# Shaping a nanobody against a DUF192 protein

The target is a DUF192 domain-containing protein from Thermoleophilia. The site considered here combines strands, loops and a helix near the end of the chain, offering nonpolar side chains, a few charges and exposed backbone.

Target sequence: MHRLDELPGRVLEGGLRVARAATRSQRTLGLARLEAMPRTSALHIPRCRSVHTFGMRFALDLIWLDRGGRPVRVDRDVAPRRLRTCLAARSVIETNAGEADAFLAAGL

Starting nanobody (VHH) sequence: EVQLLESGGGLVQPGGSLRLSCAASGFTISDYRMSWVRQAPGKGPEWVSGIYVRLDFIYYADSVKGRFTISRDNSKNTLYLQMNSLRAEDTAVYYCAKQPFYPNPDRPLYYRGQGTLVTVSS

In silico complex, binder last:
Amino acid sequence: MHRLDELPGRVLEGGLRVARAATRSQRTLGLARLEAMPRTSALHIPRCRSVHTFGMRFALDLIWLDRGGRPVRVDRDVAPRRLRTCLAARSVIETNAGEADAFLAAGL
Amino acid sequence: EVQLLESGGGLVQPGGSLRLSCAASGFTISDYRMSWVRQAPGKGPEWVSGIYVRLDFIYYADSVKGRFTISRDNSKNTLYLQMNSLRAEDTAVYYCAKQPFYPNPDRPLYYRGQGTLVTVSS
């Protein structure tokens, strides 16, 4: 499954890739129903202050960004079937659980 | 105007220690990811360590883990790198870097100062 590969993306230091959910459908679907995501891949969901993991098949780390793109909170090991809200955020980056620090170090 | 001034480099014997400083002006270091980057003669830049205080996030390259410690003094707007157990391969010009926020593709990947030379030699 290469759904993330079809999204526009940015490559960070070390070959880490952040795909961007640009449309309303992409933002709503997120990573739901995927069996897995490469550990070097992440999804940026713009205009997002709240995520749910219903429909997820694996756990996530969430990196919340403010309006200026500044990371303001990291929620780690978020299991499927959960809701998380960050009122200070304007977008979020979803990584595999355990991978947020690698993305932060790579220039996120 | 962003300015970064590195200092504290010098000649030191293997096994020795140095403490590098980076005085920053034109921005508040606690608001950004700050890093130390080194460039040895004939090599590309290597990201040695970084800190982002808002997330309590600190990172080290494998080559320096356990020997180098990054820190900052926010009241002096200054970043530090304590380097212990120095080796010949640590010889490089060391730069302090301010990294831009994601996503900002129209900006430089980082701002840096002029650097401070560290030479580790018998």
């Amino acid at each position: 499954m290469h759904r993330l590969d079809e999204l526009p993306g940015r490559v960070l230091e070390g070959g880490l890739r952040v795909a961007r959910a640009a449309t309303r459908s992409q933002r709503t679907l997120g990573l739901a129903r995927l069996e897995a995501m490469p550990r070097t891949s992440a999804l940026h969901i713009p205009r997002c202050r709240s995520v749910h993991t219903f429909g997820m098949r694996f756990a996530l780390d969430l990196i919340w960004l403010d309006r200026g793109g500044r990371p303001v909170r990291v929620d780690r090991d978020v299991a499927p079937r959960r809701l998380r809200t960050c009122l200070a955020a304007r977008s979020v980056i979803e990584t595999n659980a355990g991978e947020a620090d690698a993305f932060l170090a790579a220039g996120l | 105007e962003v300015q970064l001034l590195e200092s504290g480099g010098g000649l030191v014997q293997p096994g020795g220690s140095l403490r590098l400083s980076c005085a920053a002006s034109g921005f508040t270091i606690s608001d950004y990811r700050m890093s130390w980057v080194r460039q040895a003669p004939g090599k590309g830049p290597e990201w040695v360590s970084g800190i982002y205080v808002r997330l309590d996030f600190i990172y080290y390259a494998d080559s320096v883990k356990g020997r180098f410690t990054i820190s900052r003094d926010n009241s002096k707007n200054t970043l530090y790198l304590q380097m212990n157990s120095l080796r010949a391969e640590d010889t490089a010009v060391y730069y302090c870097a301010k990294q831009p926020f994601y996503p900002n593709p129209d900006r430089p990947l980082y701002y840096r100062g002029q650097g401070t030379l560290v030479t580790v030699s018998s």

All structures and effects on binding below are computational predictions, not measurements. Residues are numbered sequentially along each chain, without an antibody numbering scheme.

At the start, the nanobody uses its three binding loops, the CDRs. In CDR1, Arg33 hydrogen-bonds to the backbone of target Leu108. In CDR2, Tyr52 lies against target Arg70 and Pro71, and Leu55 covers target Pro71 through Val74 and Leu104, while binder Phe57 and Tyr59 meet the helix. In CDR3, Phe101 rests on the target's Gly69–Pro71 loop, and binder Tyr102 sits against target Val18, His44, Ile93 and Leu108.

Each trial makes its changes to the best design so far, always on the binder.

## Trial 1

What happens when CDR3 receives Y102G, P103L and R107S?

Result: These changes are predicted to destabilize the complex, so the starting design stays.

Glycine removes the ring that binder Tyr102 lays against the largely nonpolar patch around target Val18 and Ile93. Binder Pro103 only grazes target Arg10 and Gly69, and binder Arg107 has no lasting contact. The variant cannot be placed reliably on the target, and no single change can be blamed.

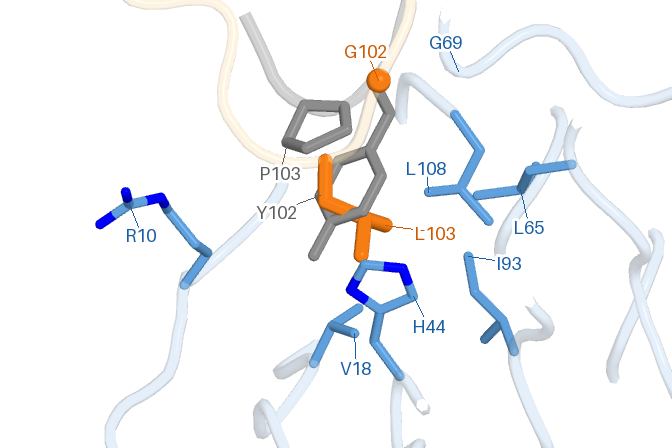
Y102G and P103L, with old side chains gray and new ones orange, are shown beside target residues in blue, including Val18, His44, Ile93 and Leu108. Each close-up shows one of several predicted models, with close polar atoms joined by dashes; the discussion ignores those that don't recur across predictions.

## Trial 2

How does F57W in CDR2 fare with Y102V in CDR3?

Result: The pair is expected to reduce affinity and is dropped.

Binder Phe57 lies on the target helix at Asp101, Leu104 and Ala105. Tryptophan needs more room there, while valine has less reach than binder Tyr102. Either could spoil the fit, but the new binding geometry is too uncertain to tell.

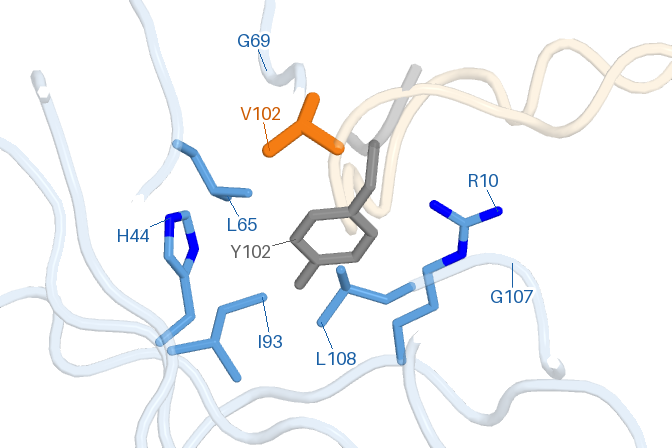
Y102V is shown with target His44, Leu65, Ile93 and Leu108.

## Trial 3

What do F101H, Y102L and L109F, all in CDR3, do together?

Result: They are predicted to destabilize the complex and are not kept.

Histidine puts a more polar ring where binder Phe101 meets target Gly69, Arg70 and Pro71. Leucine is nonpolar but lacks the flat face of binder Tyr102, and binder Leu109 only brushes target Arg10 to begin with. No dependable arrangement emerges to show which change matters.

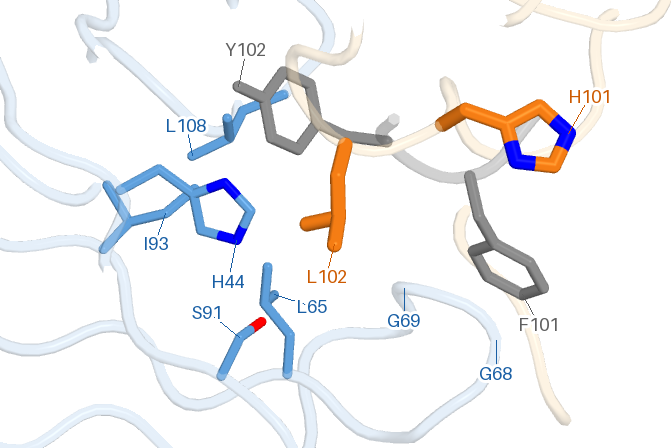
Y102L and F101H appear with target His44, Gly69, Ile93 and Leu108.

## Trial 4

What if R33P in CDR1 accompanies F101I and P103L in CDR3?

Result: The set is expected to reduce affinity, leaving the starting design in place.

Proline cannot supply the hydrogen bond from binder Arg33 to target Leu108, and isoleucine replaces the flat ring on the target's Gly69–Pro71 loop with a branched chain. These are plausible costs, though the variant's own contacts are unresolved.

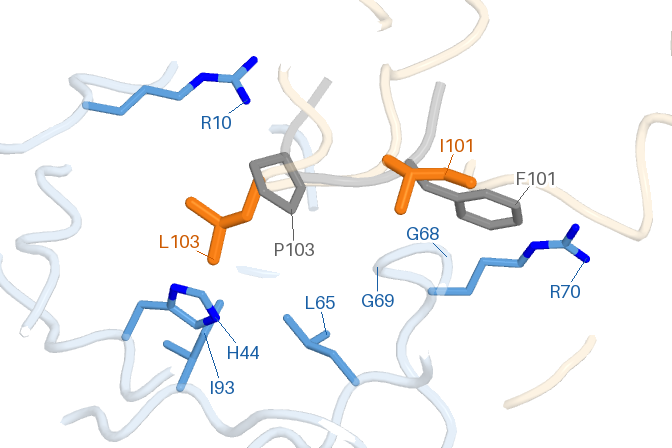
F101I and P103L are drawn with target Arg10, Gly69, Arg70 and Ile93.

## Trial 5

What comes of I58T in CDR2 with Y102G and P103L in CDR3?

Result: This combination is predicted to stabilize the complex and becomes the best design so far.

The nanobody shifts on the target. Binder Gly102 only skims target Gly107 and Leu108, while binder Leu103 takes over part of the former tyrosine patch, at target Ile93 and Leu108. Binder Tyr52 trades its hydrogen bond to the backbone of target Pro71 for bonds to the backbone of target Leu104 and Leu108. Binder Arg33 loses its bond to target Leu108, and binder Arg54 is no longer near the like charge of target Arg70.

Better backbone bonding and less repulsion may explain the gain. Yet this design differs from that of trial 1 only at binder positions 58 and 107, and neither shows a steady contact, so direct contacts do not explain the opposite outcomes.

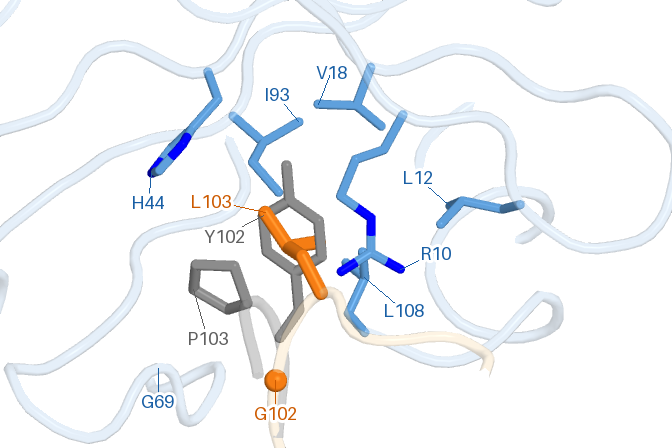
Y102G and P103L are shown with target Arg10, Val18, His44, Ile93 and Leu108.

## Trial 6

What does R33S in CDR1 do alone?

Result: It is expected to reduce affinity sharply, so arginine stays.

Binder Arg33 now rests against target Gly107. With serine, the nanobody has no clear placement. A side chain this short probably cannot reach the end of the target chain, or cannot support the neighboring binder loops.

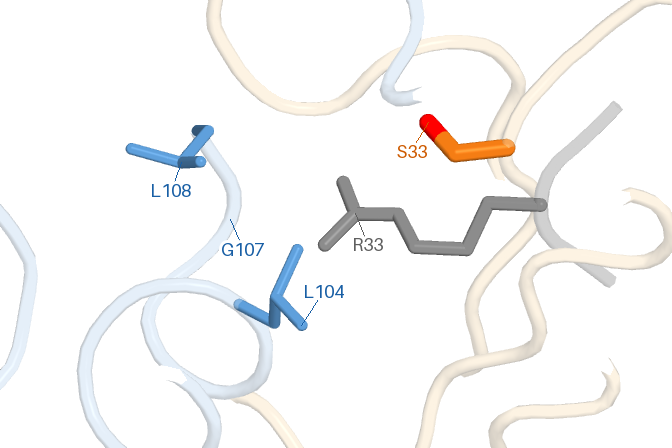
R33S is shown near target Leu104, Gly107 and Leu108.

## Trial 7

How does the complex respond to F101Y in CDR3?

Result: Predicted stability is essentially unchanged, and phenylalanine is retained.

Either ring covers target Gly69, Arg70 and Pro71. The shared aromatic face seems to do the work, with no evident benefit from the hydroxyl.

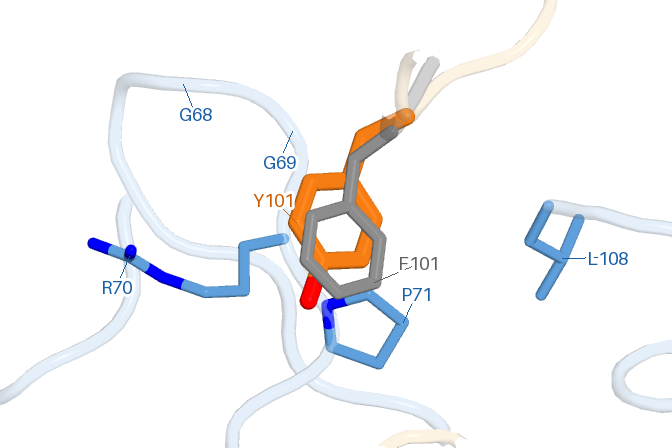
F101Y appears beside target Gly69, Arg70 and Pro71.

## Trial 8

What follows from R33F, Y59I and L103Y, one change in each CDR?

Result: The trio is predicted to destabilize the complex strongly and is discarded.

Beforehand, binder Arg33 meets target Gly107, binder Tyr59 meets target Ala105, and binder Leu103 meets target Ile93 and Leu108. Each side chain changes shape, and a positive charge disappears. The variant finds no convincing position, so the loss cannot be apportioned.

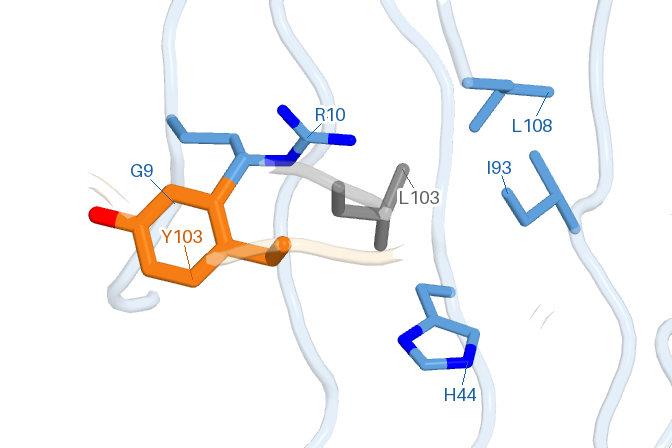
L103Y is drawn with target Arg10, His44, Ile93 and Leu108.

## Trial 9

What is the effect of Y52F in CDR2 with G102Y in CDR3?

Result: The pair is expected to reduce affinity, and neither change is kept.

The restored binder Tyr102 contacts target Arg10, Leu12, Val18, Ile93 and Leu108, and its backbone hydrogen-bonds to that arginine. Binder Leu103 leaves target Leu108 and picks up target Leu65 and Gly69. Binder Phe52 still touches target Pro71 and Leu104 but has no hydroxyl for the backbone of target Leu104 and Leu108. Those lost bonds may outweigh the added packing, although neither change is tested alone.

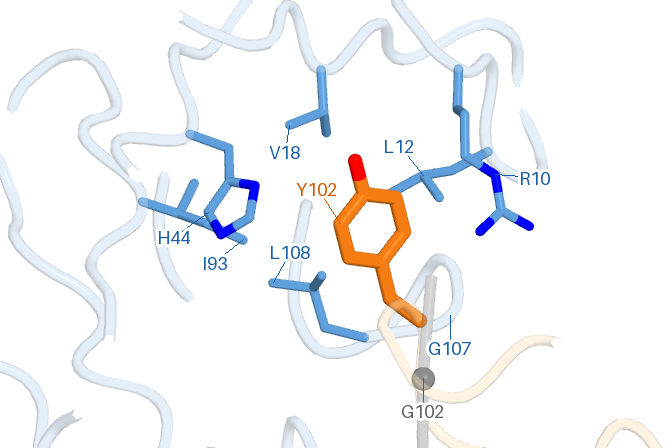
G102Y is shown with target Arg10, Leu12, Val18, Ile93 and Leu108.

## Trial 10

What about Q99H, at the beginning of CDR3?

Result: This change is expected to enhance affinity and joins the best design so far.

Neither glutamine nor histidine here touches the target consistently, and binder Leu103 loses its contact with target Leu108. The contacts do not explain the gain, though histidine might influence the shape of CDR3.

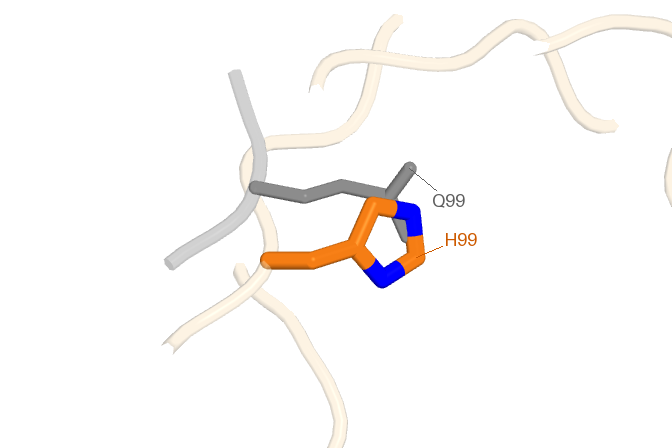
Q99H is shown with no target residue close enough to draw.

## Trial 11

How does Y52F in CDR2 combine with L103A in CDR3?

Result: Together they are predicted to destabilize the complex severely, and both are set aside.

Phenylalanine removes the hydroxyl that links binder Tyr52 to the target backbone. Alanine shortens binder Leu103, which by now lies against target Arg10, Val18 and His44. Weakening both loops at once may be why no trustworthy binding mode remains.

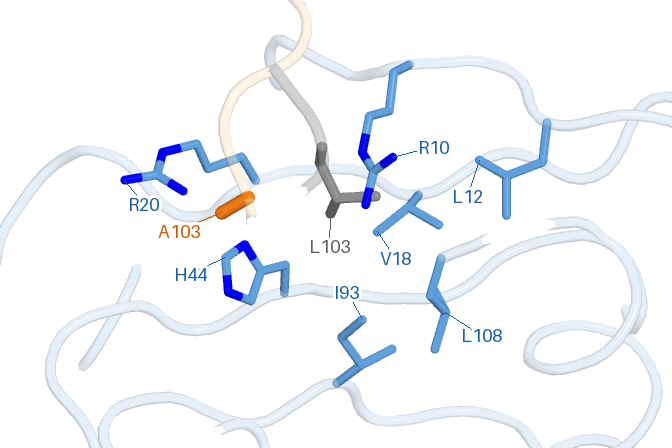
L103A appears with target Arg10, Val18, His44 and Ile93.

## Trial 12

What happens with Y59F in CDR2?

Result: The change is expected to reduce affinity, so tyrosine remains.

Both rings sit against target Ala105 on the helix. The hydroxyl is the only chemical difference and evidently helps in the prediction, but the contacts do not show how.

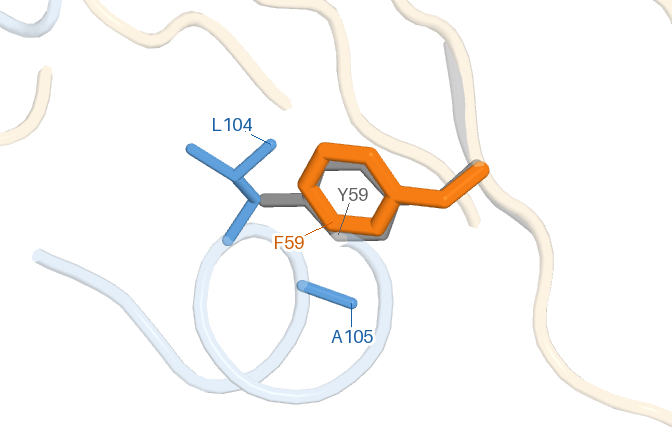
Y59F is drawn beside target Leu104 and Ala105.

## Trial 13

Where do T28S in CDR1 and L109G in CDR3 take the design?

Result: They are predicted to stabilize the complex, and both enter the best design so far.

Neither position holds a contact with the target before or after. Smaller side chains may let the loops settle differently, but the contacts offer no explanation, and neither change can be credited separately.

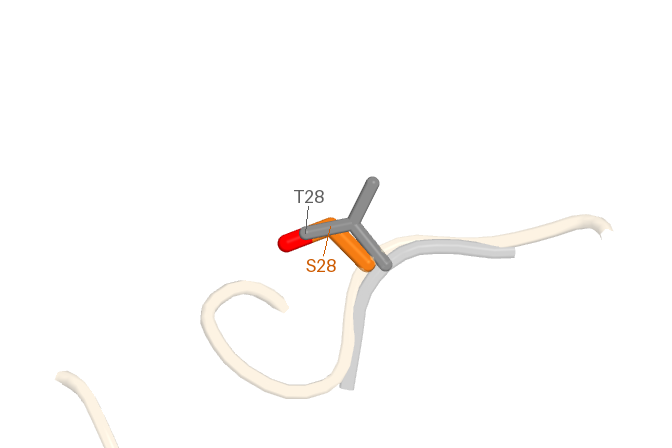
T28S is shown without target residues, as none lies near enough.

## Trial 14

What does D31E do in CDR1?

Result: Expected affinity stays about level, and aspartate is kept.

Binder residue 31 hydrogen-bonds to target Arg70 through its own backbone in both versions. That probably explains why lengthening the acidic side chain matters little.

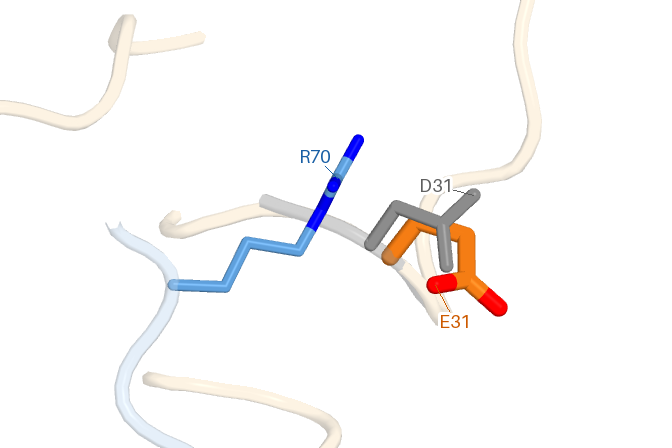
D31E appears next to target Arg70.

## Trial 15

How do R33Y, Y52W and F101D, spread across the CDRs, play out?

Result: The set is predicted to destabilize the complex and is not carried forward.

Binder Tyr33 keeps contact with target Gly107 and bonds to the backbone of target Ala105. Binder Trp52 covers more surface and still bonds to target Leu104, but no longer to target Leu108. Binder Asp101 gives up the ring's packing on target Gly69 through Pro71 and scarcely reaches target Gly68.

Elsewhere, binder Tyr59 gains contacts with target Asp101 and Leu104, while binder Arg54 loses target Val72 and binder Leu55 loses target Arg73 and Val74. Extra contact on the helix apparently does not repay the losses along the loop and strand.

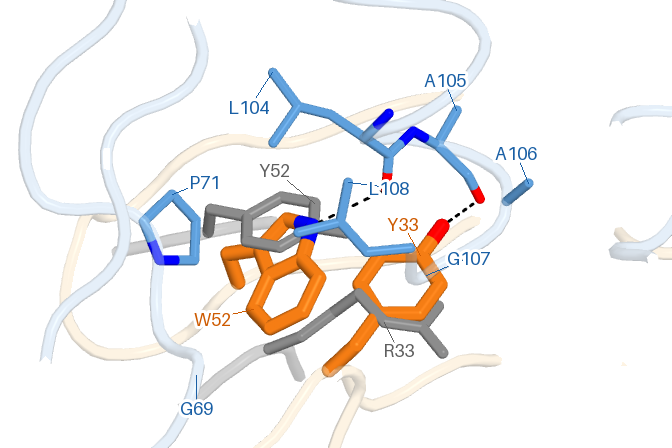
Y52W and R33Y are shown with target Pro71, Leu104, Ala105, Gly107 and Leu108.

## Trial 16

What if R54P in CDR2 is joined by L103P and R107E in CDR3?

Result: These changes are expected to reduce affinity greatly and are dropped.

Binder Arg54 leans on target Val72 and binder Leu103 on target His44, while binder Arg107 has no regular partner. Prolines restrict the backbone and could distort both loops, and the charge reversal may also matter. Without a reliable model of the bound variant, these remain guesses.

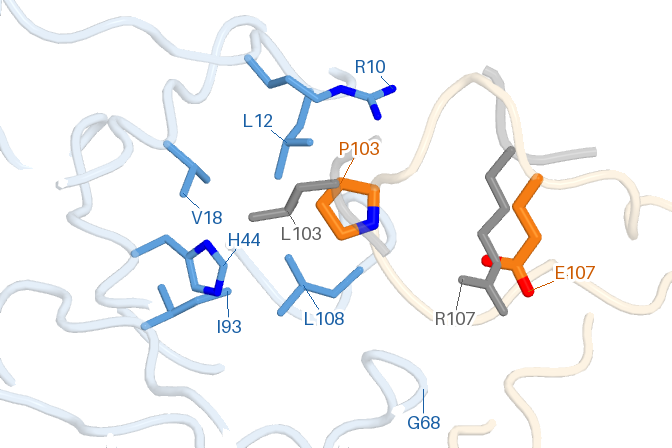
L103P and R107E, with the variant laid onto the earlier design's pose, are shown with target Arg10, His44, Gly68 and Ile93.

## Trial 17

How does R107Q in CDR3 fare by itself?

Result: Its predicted effect is about neutral, and arginine stays.

Neither side chain engages the target steadily. Binder Leu103 gains contact with target Ile93, while binder Gly102 loses a backbone-to-backbone hydrogen bond it has formed with target Leu108. These effects may roughly cancel.

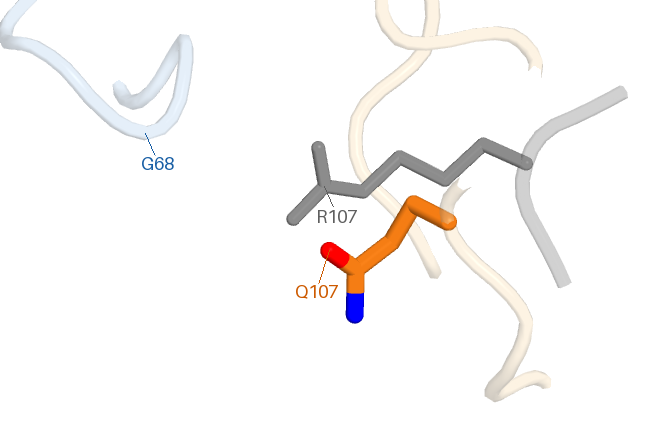
R107Q is drawn with target Gly68.

## Trial 18

What comes of pairing Y52F in CDR2 with F101W in CDR3?

Result: The pair is predicted to destabilize the complex greatly and is not adopted.

Binder position 52 again loses its hydroxyl, while a larger ring replaces the one on target Gly69, Arg70 and Pro71. Lost hydrogen bonds and crowding could both contribute, but the variant's placement is too uncertain to say.

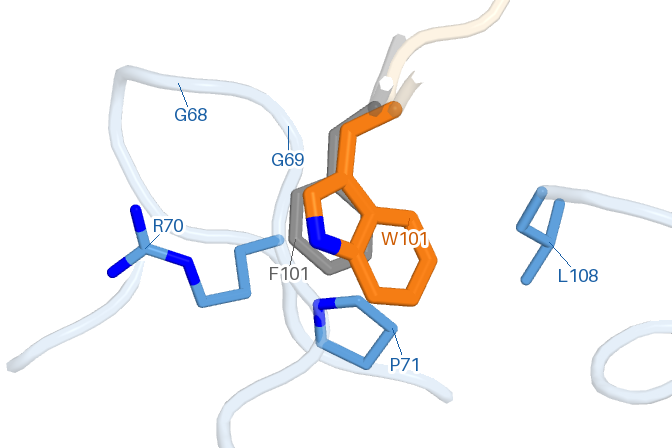
F101W appears with target Gly69, Arg70, Pro71 and Leu108.

## The final design

The overall best is the design from trial 13, carrying T28S, I58T, Q99H, Y102G, P103L and L109G. Together these changes are expected to enhance affinity greatly over the start, and the interface is modelled with moderate confidence.

Final sequence: EVQLLESGGGLVQPGGSLRLSCAASGFSISDYRMSWVRQAPGKGPEWVSGIYVRLDFTYYADSVKGRFTISRDNSKNTLYLQMNSLRAEDTAVYYCAKHPFGLNPDRPGYYRGQGTLVTVSS

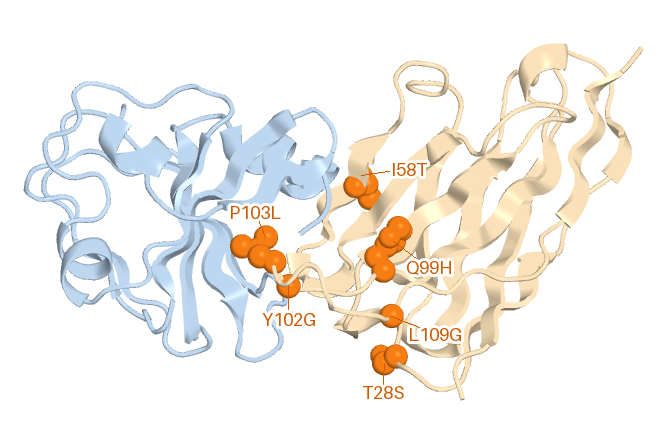
The whole final complex is shown with the target pale blue, the binder pale orange and the side chains that differ from the start as orange spheres.

## What this target wants from a binder

In CDR2, the predictions favor tyrosine at position 52, with its ring on target Pro71 and Leu104 and its hydroxyl bonded to the backbone of target Leu104 and Leu108. Every variant replacing it fares worse, although each also carries other changes. Binder position 59 prefers tyrosine to phenylalanine. Binder Leu55, which is never varied, and Phe57 provide nonpolar cover for the strand and helix.

In CDR1, the long Arg33 is strongly favored over serine beside target Gly107. Binder Tyr32 and the backbone of binder Asp31 hydrogen-bond to target Arg70.

In CDR3, the predictions favor phenylalanine or tyrosine at position 101, against the target's Gly69–Pro71 loop. Binder Gly102 and Leu103, favored when introduced with Thr58, end up bonding to the backbone of target Leu108 and resting on target His44, respectively. Binder His99 and the Ser28–Gly109 pair also help, despite lacking steady contacts.

The predictions argue against removing the hydroxyls of binder Tyr52 and Tyr59 or shrinking binder Arg33. On the weaker evidence of combined changes, they also disfavor new prolines in the contacting loops and departures from a phenylalanine-like ring at binder position 101. Added packing is not enough in the variants that give up existing bonds to the target backbone.